Interviewer: The target is a bacterial cupin type-2 domain-containing protein.

Target sequence: MKKINIIEEGPFKDTGHGTLWVHDSANFRIVNFNFKAGQQLAVHSHDVDGELSIVVLSGEGEFLGADDATIPAKTGDVLVCPIATPHGIRSITDMRVLVTIAPPP

Starting minibinder sequence: GIEVEAFDADNKKISAEVESVNGSRVFITVSGVPGYENESLNYELNLDKNTVAPMFHPPVKSDFRVKVKDKKTGKKYILEVDGDTKEYTFYEEQ

The two are predicted to dock like this:
């Protein structure tokens, strides 16, 4: 049984988003990303079967998609998409997200 | 443990950190790469297979390299990222 508190342990960084590895197994991966305002996780995808979720734990920003698509993202929002679908995140405020990926790419 | 040190195309030191180690799998973050100032670049390195996989970002268009030292074994490794070809190479330094 493993417990991690994202608010206490998730770092913010000045020169790119902070990253906290929560879990990585054959079944699924959980990673926390923490953004200072204006930082981003660029639109990307992996050509594999599987799905991911992105939960906004705090702050506000945008979910990014193909062809410059954006969806507003705020605390409590959950994005679900295939791993192979282009996805990204851009923060407007300081922002924390939790990503679960199954299976890991 | 594992130590990392990164350099940009002008051999200026940039930020690199080890995020997690799981056996031979080493997860690192590189930041401060010119042209990627608002992004962290994440990589999975395999010290046994000498492989690298970029994580959570598209192919990078800037050159940089990362020196990796496994203090337990004394082995040293180099990650090289070629922004023109968008290729990643990871190999043990002899």
């Amino acid at each position: 049984m493993k417990k991690i508190n994202i608010i206490e342990e998730g770092p913010f960084k000045d020169t790119g988003h902070g990253t906290l590895w929560v879990h990585d197994s054959a079944n699924f991966r959980i990673v926390n990303f923490n953004f200072k305002a204006g930082q981003q996780l660029a639109v990307h995808s992996h050509d594999v079967d599987g799905e991911l979720s992105i939960v906004v734990l705090s702050g506000e920003g945008e979910f990014l998609g193909a062809d410059d698509a954006t969806i507003p993202a705020k605390t409590g929002d959950v994005l679900v998409c295939p791993i192979a679908t282009p996805h990204g995140i851009r923060s407007i405020t300081d922002m924390r997200v939790l990503v679960t990926i199954a299976p890991p790419p | 443990g594992i130590e990392v040190e990164a350099f940009d195309a002008d051999n200026k030191k940039i930020s690199a950190e080890v995020e997690s180690v799981n056996g031979s799998r080493v997860f690192i973050t590189v930041s401060g790469v010119p042209g990627y100032e608002n992004e962290s670049l994440n990589y999975e390195l395999n010290l046994d297979k000498n492989t690298v996989a970029p994580m959570f970002h598209p192919p990078v268009k800037s050159d940089f390299r990362v020196k990796v030292k496994d203090k337990k074994t004394g082995k040293k490794y180099i990650l090289e990222v070629d922004g023109d070809t968008k290729e990643y190479t990871f190999y043990e330094e002899q």

Designer: All structures and mutation effects here are inferred from computational predictions, not measured.

Interviewer: Do E39Y and F56N together make the binder–target association less stable?

Designer: Yes, predicted association becomes less stable, and the binder can no longer be placed reliably. In the starting binder's loops, Phe56 nestles against the target's Trp21, Val31, Phe33 and Leu41, while Glu39 hydrogen-bonds to target Gln40. A small, polar asparagine probably suits that hydrophobic patch poorly, though either mutation could be responsible. The starting design remains our template, the best so far.

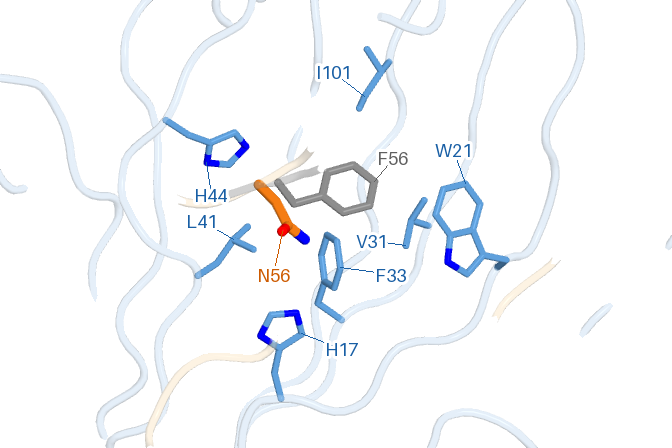
F56N is shown near target Trp21, Val31, Phe33 and Leu41, with the old side chain gray, the new one orange and target residues blue. Only one of the repeated predictions is pictured each time, with dashes for its possible hydrogen bonds; the text counts only contacts that most of the models share.

Interviewer: Assess whether E17D damages binding to the target.

Designer: It doesn't; predicted binding improves greatly. On the binder's second strand, Asp17 keeps the salt bridge that glutamate makes with target Lys13, and binder Thr29 gains a hydrogen bond to the same lysine. The shorter acid may hold Lys13 where both partners can reach it. E17D joins the template.

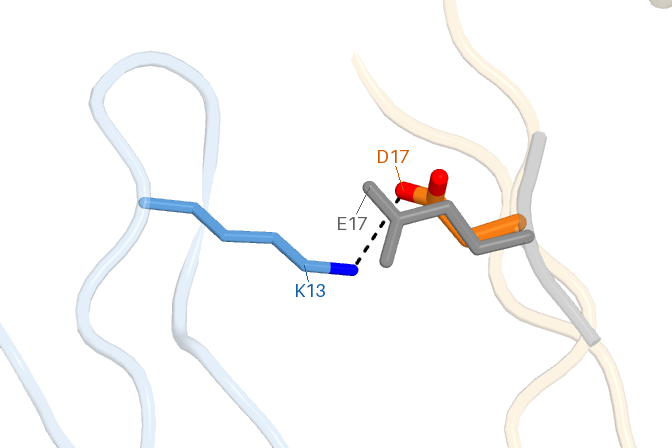
E17D is shown with target Lys13.

Interviewer: Do E19D and M55L leave the binder's affinity intact?

Designer: Predicted affinity actually increases. Binder position 19, on the second strand, trades its salt bridge with target Lys13 for contact with Trp21. In a binder loop, Leu55 rests on that tryptophan as methionine does and adds a backbone hydrogen bond to target His46.

Elsewhere in the binder, Ser31 replaces Thr29 in bonding to Lys13, Asn42 bonds to target Thr19, Phe56 gains contact with target Val31, and Ser40 loses a backbone hydrogen bond to target His17. Less flexible side chains may help the surfaces settle together, but neither mutation can be credited alone. Both are kept.

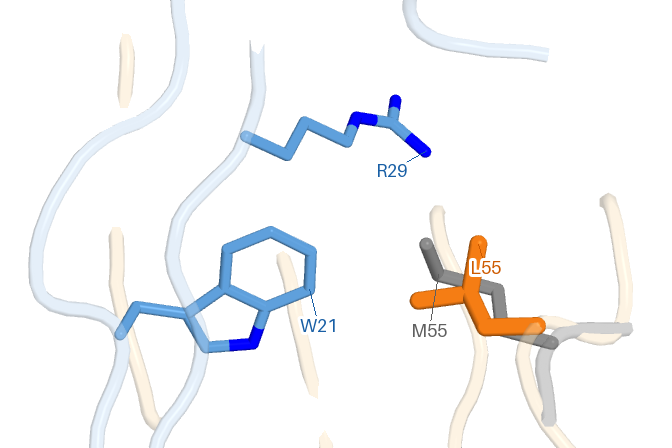
M55L is shown with target Trp21 and Arg29.

Interviewer: Is the variant with H57T and D84K predicted to be the better binder here?

Designer: No, it is predicted to be far worse. Both are binder loop positions: His57 grazes target His44, whereas Thr57 has no lasting partner, nor does either residue at 84. Binder Ser31 loses its bond to target Lys13, while Ser40 regains its bond to target His17 and Phe56 reaches target Ile101. These small shifts don't explain so large a drop. The template stays.

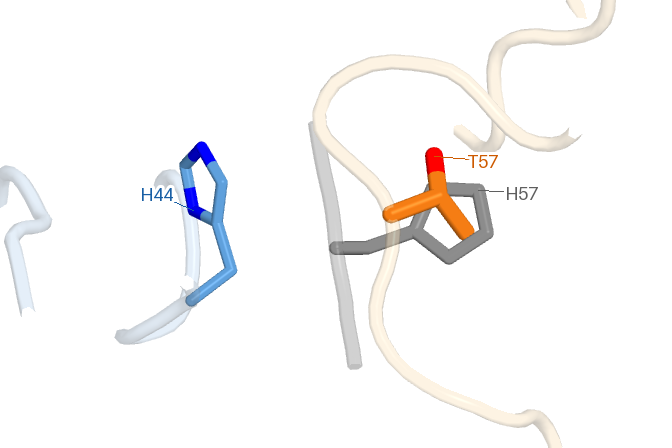
H57T is shown with target His44.

Interviewer: Does T29S make the association less stable?

Designer: No, the modelled association becomes more stable. On the binder's third strand, Thr29 only brushes the target's Lys13, His17 and Thr19. Ser29 hydrogen-bonds to Lys13, and binder Ser31 switches from that lysine to target Thr15. Removing the methyl group probably lets the hydroxyl turn toward the lysine, giving each serine its own partner. T29S is carried forward.

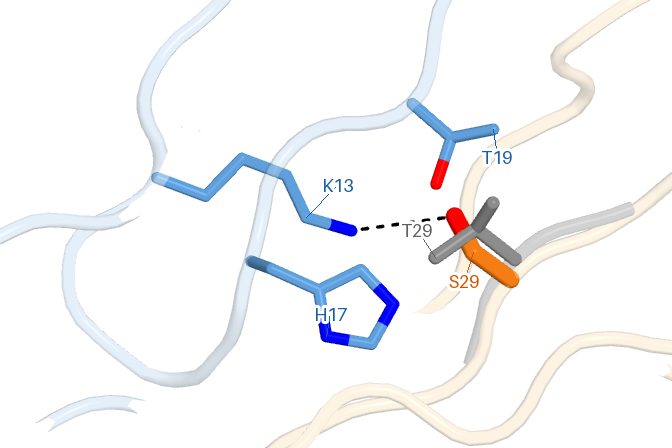
T29S is shown with target Lys13, His17 and Thr19.

Interviewer: Assess whether S29Q with E44Y damages binding.

Designer: It does; predicted binding suffers badly, and no dependable bound arrangement emerges. In the template, Ser29 bonds to target Lys13, and Glu44, on the fourth strand, forms a salt bridge with target Arg29. Glutamine may be too long for the first site, and tyrosine lacks the charge for the second, but their effects can't be separated. Neither is kept.

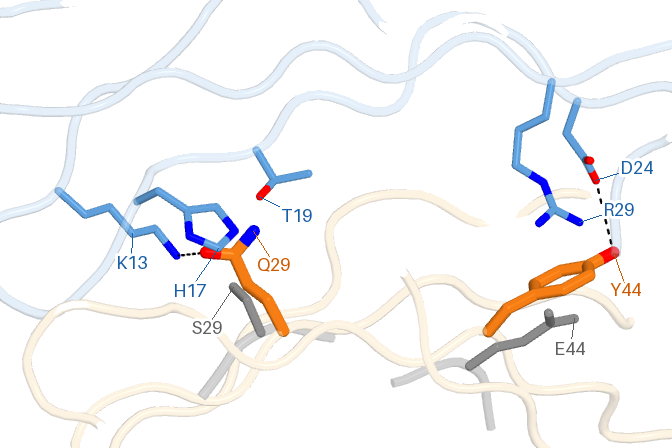
S29Q and E44Y are shown with target Lys13, His17, Thr19, Asp24 and Arg29.

Interviewer: Do F27M and P58V leave affinity intact?

Designer: No, predicted affinity drops sharply. On the binder's third strand, Met27 still lies against target Trp21, as phenylalanine does, but loop residue Val58 keeps little of proline's contact with target Ala42. New contacts from binder Leu55 and Phe56 to target His46 and His44, respectively, don't compensate. Losing the aromatic ring, proline's rigidity or both may be the cost. The template stands.

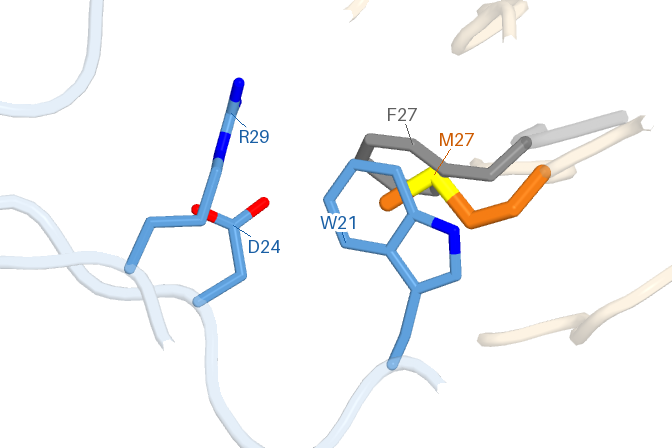
F27M is shown with target Trp21, Asp24 and Arg29.

Interviewer: Is the variant with S20L and S31V predicted to bind better?

Designer: No, it is predicted to be much worse. These binder strand positions still touch target Trp21 and Thr15, respectively, but valine has no hydroxyl to keep Ser31's hydrogen bond. Binder Asn42 also loses its bond to target Thr19, although Asp19 gains contact with Trp21. Hydrophobic bulk seems a poor substitute for at least one of these serines, and both stay.

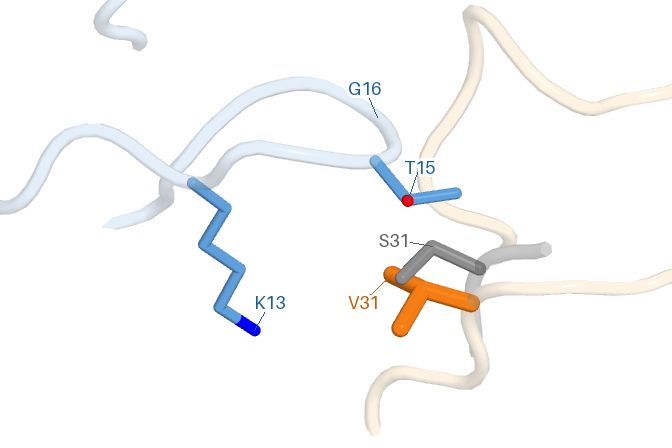
S31V is shown with target Lys13, Thr15 and Gly16.

Interviewer: Does H57T on its own make the association less stable?

Designer: Yes, predicted association becomes far less stable, so this mutation needs no help from D84K to do harm. Histidine and threonine both merely skim target His44, while binder Ser31 gains a bond to the backbone of target Thr15 and Phe56 meets target Ile101. The contacts don't account for the loss. Perhaps His57 shapes the loop that presents Phe56. It remains in the template.

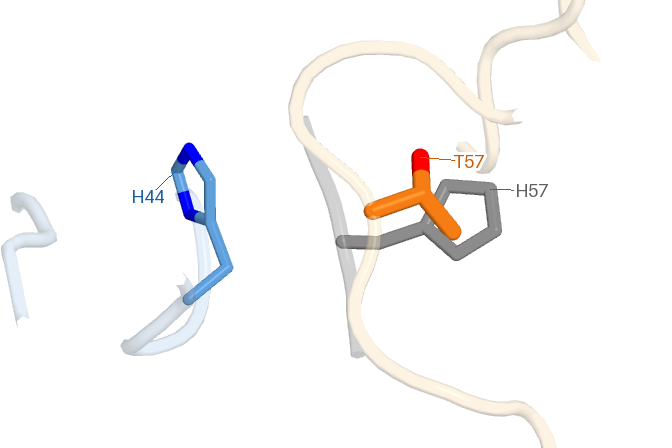
H57T is shown beside target His44.

Interviewer: Assess whether S40Y damages binding.

Designer: It does; computed binding suffers severely, leaving the binder's placement uncertain. In the template, loop residue Ser40 fits against target Gly16 and His17, with hydrogen bonds involving both its own backbone and that of His17. Such a close approach probably leaves no room for a tyrosine ring. Ser40 stays.

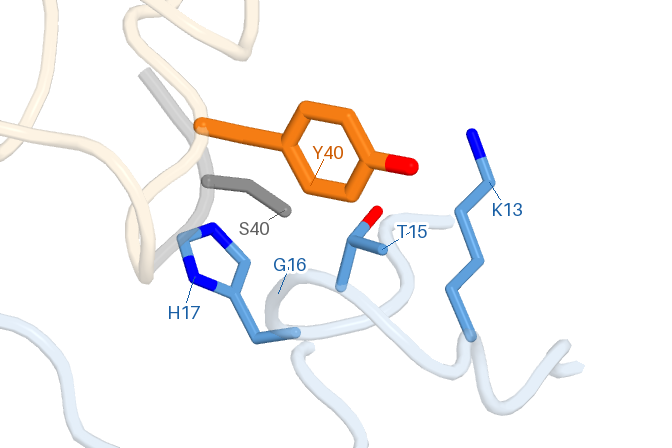
S40Y is shown with target Lys13, Thr15, Gly16 and His17.

Interviewer: Does E39K leave affinity intact?

Designer: No, predicted affinity falls steeply. Binder Lys39 lies along target Gln40 and Ala42, and its neighbour Asn38 gains contact with target Gln39, but glutamate's hydrogen bond to Gln40 is gone. A carboxylate can accept a bond from glutamine's amide and lysine cannot, which may matter more than the added contact. The template keeps Glu39.

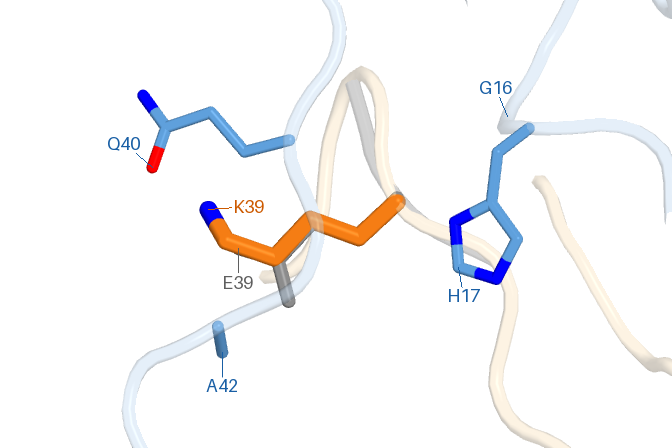
E39K is shown with target Gly16, His17, Gln40 and Ala42.

Interviewer: Is the R25K variant predicted to be the better binder?

Designer: No, it is predicted to be comparable. On the binder's third strand, either residue forms a salt bridge with target Asp24 while sitting near the positive charge of target Arg29. Binder Phe27 also picks up contact with Asp24. Charge appears to matter more than shape here, but with no clear gain, the template retains Arg25.

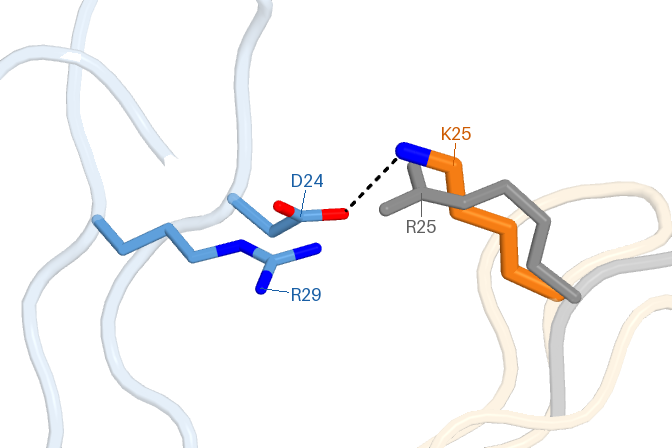
R25K is shown with target Asp24 and Arg29.

Interviewer: Does D19Q make the association less stable?

Designer: Yes, the modelled association is much less stable. Binder Asp19 lightly touches target Thr19 and Trp21, and Gln19 leans more fully on the tryptophan. However, the binder's Ser29, Ser31 and Asn42 lose hydrogen bonds to the target's Lys13, Thr15 and His17, respectively, with Ser31 moving to Thr15's backbone. The longer, neutral side chain may disturb this polar network. Asp19 stays.

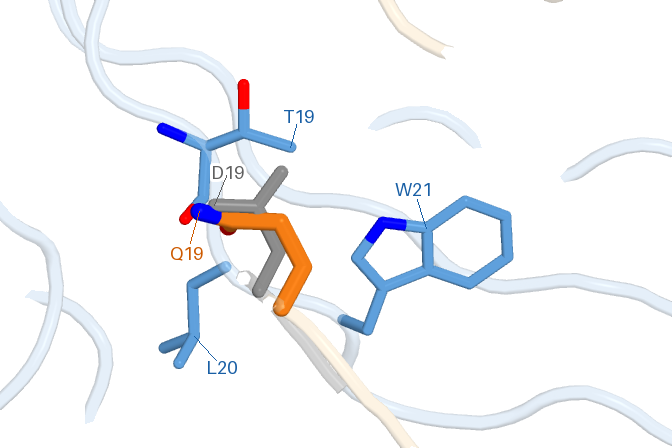
D19Q is shown with target Thr19, Leu20 and Trp21.

Interviewer: Assess whether D17E with E39M damages binding.

Designer: It does; predicted binding suffers. Binder Glu17 still pairs with target Lys13. Met39 touches target Gln40 without glutamate's hydrogen bond, while binder Asn38 gains contact with target Gln39. Earlier rounds suggest that both the longer acid and the missing bond could contribute, though this round isolates neither. The template is unchanged.

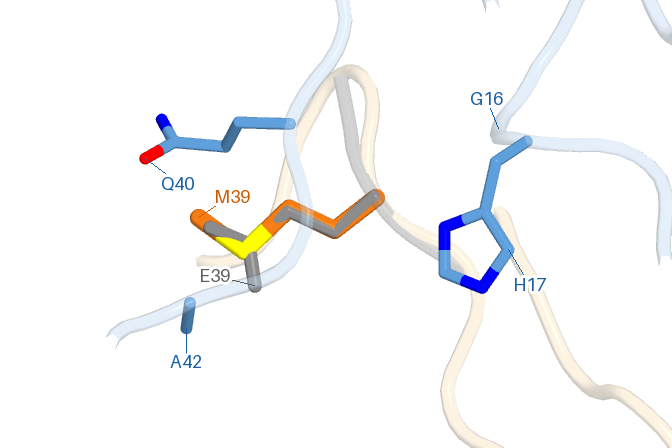
E39M is shown with target Gly16, His17, Gln40 and Ala42.

Interviewer: Do S29R and L55E leave affinity intact?

Designer: No, expected affinity drops a long way, and the complex has no trustworthy geometry. Arginine replaces the serine that bonds to target Lys13, probably bringing like charges together. Glutamate replaces the leucine resting on target Trp21, where burying a charge would be costly. Either could explain the result, and neither is kept.

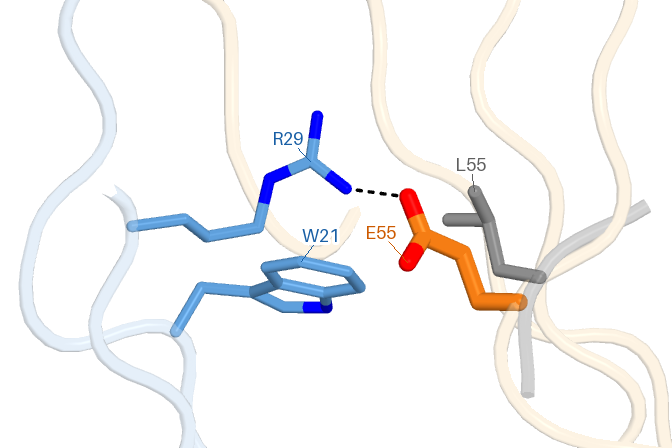
L55E is shown with target Trp21 and Arg29.

Interviewer: Is the E44I variant predicted to be the better binder?

Designer: No, it is predicted to be worse. Binder Glu44 forms a salt bridge with target Arg29, which isoleucine hardly reaches. Binder Phe27 gains contact with target Asp24, but that apparently can't replace the charge pair. Glu44 stays.

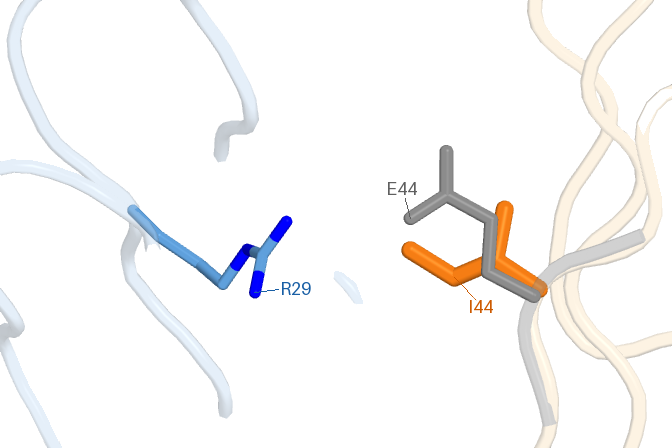
E44I is shown with target Arg29.

Interviewer: Do Y36Q and H57Y make the association less stable?

Designer: Yes, predicted association becomes far less stable. Binder loop position 36 loses its faint contact with target Thr15, and position 57 goes from grazing target His44 to pressing on His46. The binder's Asn38 gains contacts with target Gly38 and Gln39, as does Leu55 with target Val31. Yet binder Phe56 loses target Trp21 and Val31, and Pro58 loses target Ala42. The larger ring may displace this loop, though Y36Q could share the blame. Both are dropped.

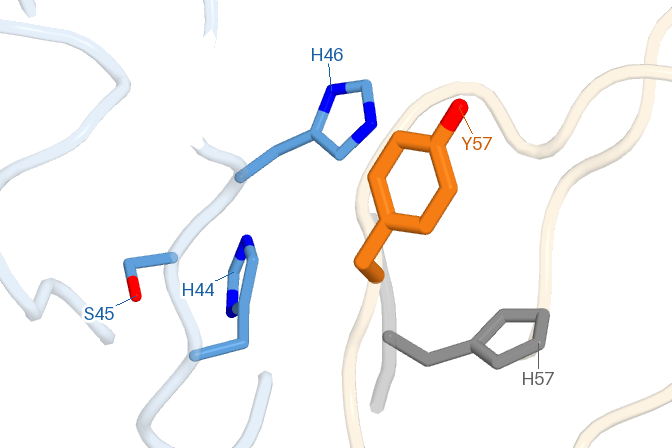
H57Y is shown with target His44, Ser45 and His46.

Interviewer: Assess whether S20R with E39Q damages binding.

Designer: It does; predicted binding suffers greatly. Binder Arg20 keeps serine's contact with target Trp21, and binder Gln39 still touches and hydrogen-bonds to target Gln40, so the contacts offer no explanation. Crowding at 20 or the shift toward positive charge may be responsible. Neither mutation enters the template.

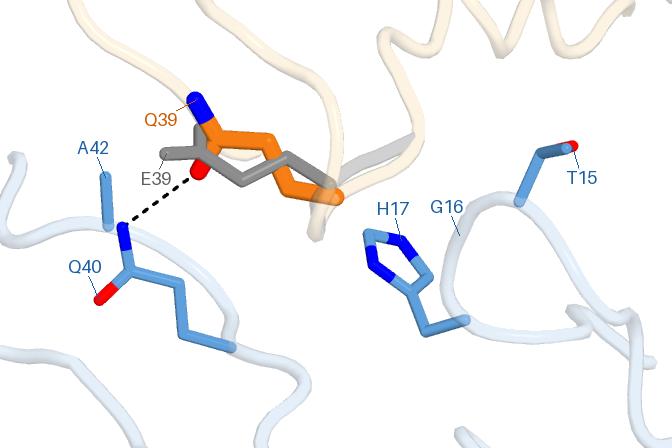
E39Q is shown with target Thr15, Gly16, His17, Gln40 and Ala42.

Interviewer: Which design ranks best overall?

Designer: The template carrying E17D, E19D, T29S and M55L. It is predicted to bind far better than the start, and its interface is modelled with confidence.

Its sequence is: GIEVEAFDADNKKISADVDSVNGSRVFISVSGVPGYENESLNYELNLDKNTVAPLFHPPVKSDFRVKVKDKKTGKKYILEVDGDTKEYTFYEEQ

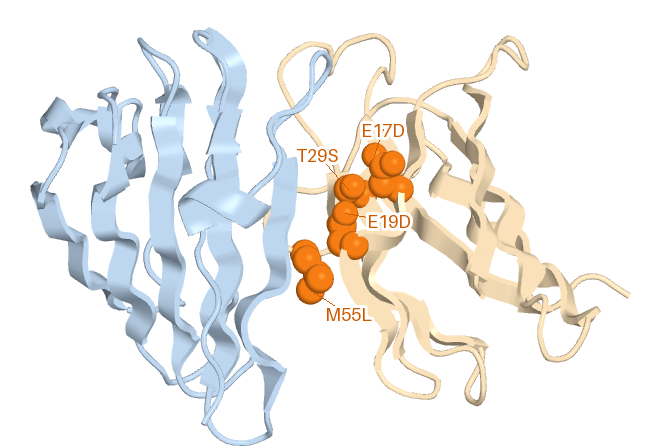
The whole final complex is shown with the target pale blue, the binder pale orange and the side chains that differ from the start as orange spheres.

Interviewer: What does this target want from a binder?

Designer: The predictions favor hydrophobic cover for target Trp21 from binder Phe27, Leu55 and Phe56, with Phe56 extending to target Val31, Phe33 and Leu41, and Pro58 against target Ala42.

Around that patch, they favor short polar side chains on the binder: Asp17 and Ser29 for target Lys13, Ser31 for target Thr15, and Ser40 and Asn42 for target His17, with small Asp19 and Ser20 near Trp21. They also favor glutamates at binder positions 39 and 44, facing target Gln40 and Arg29, and arginine or lysine at 25, facing target Asp24.

They argue against bulk at binder position 40, glutamine at 19, lysine at 39, removing the charge at 44, and replacing His57, however little it touches. Polar residues at 55 or 56 and larger ones at 20, 29 or 31 also look unfavorable, though that evidence comes from paired mutations.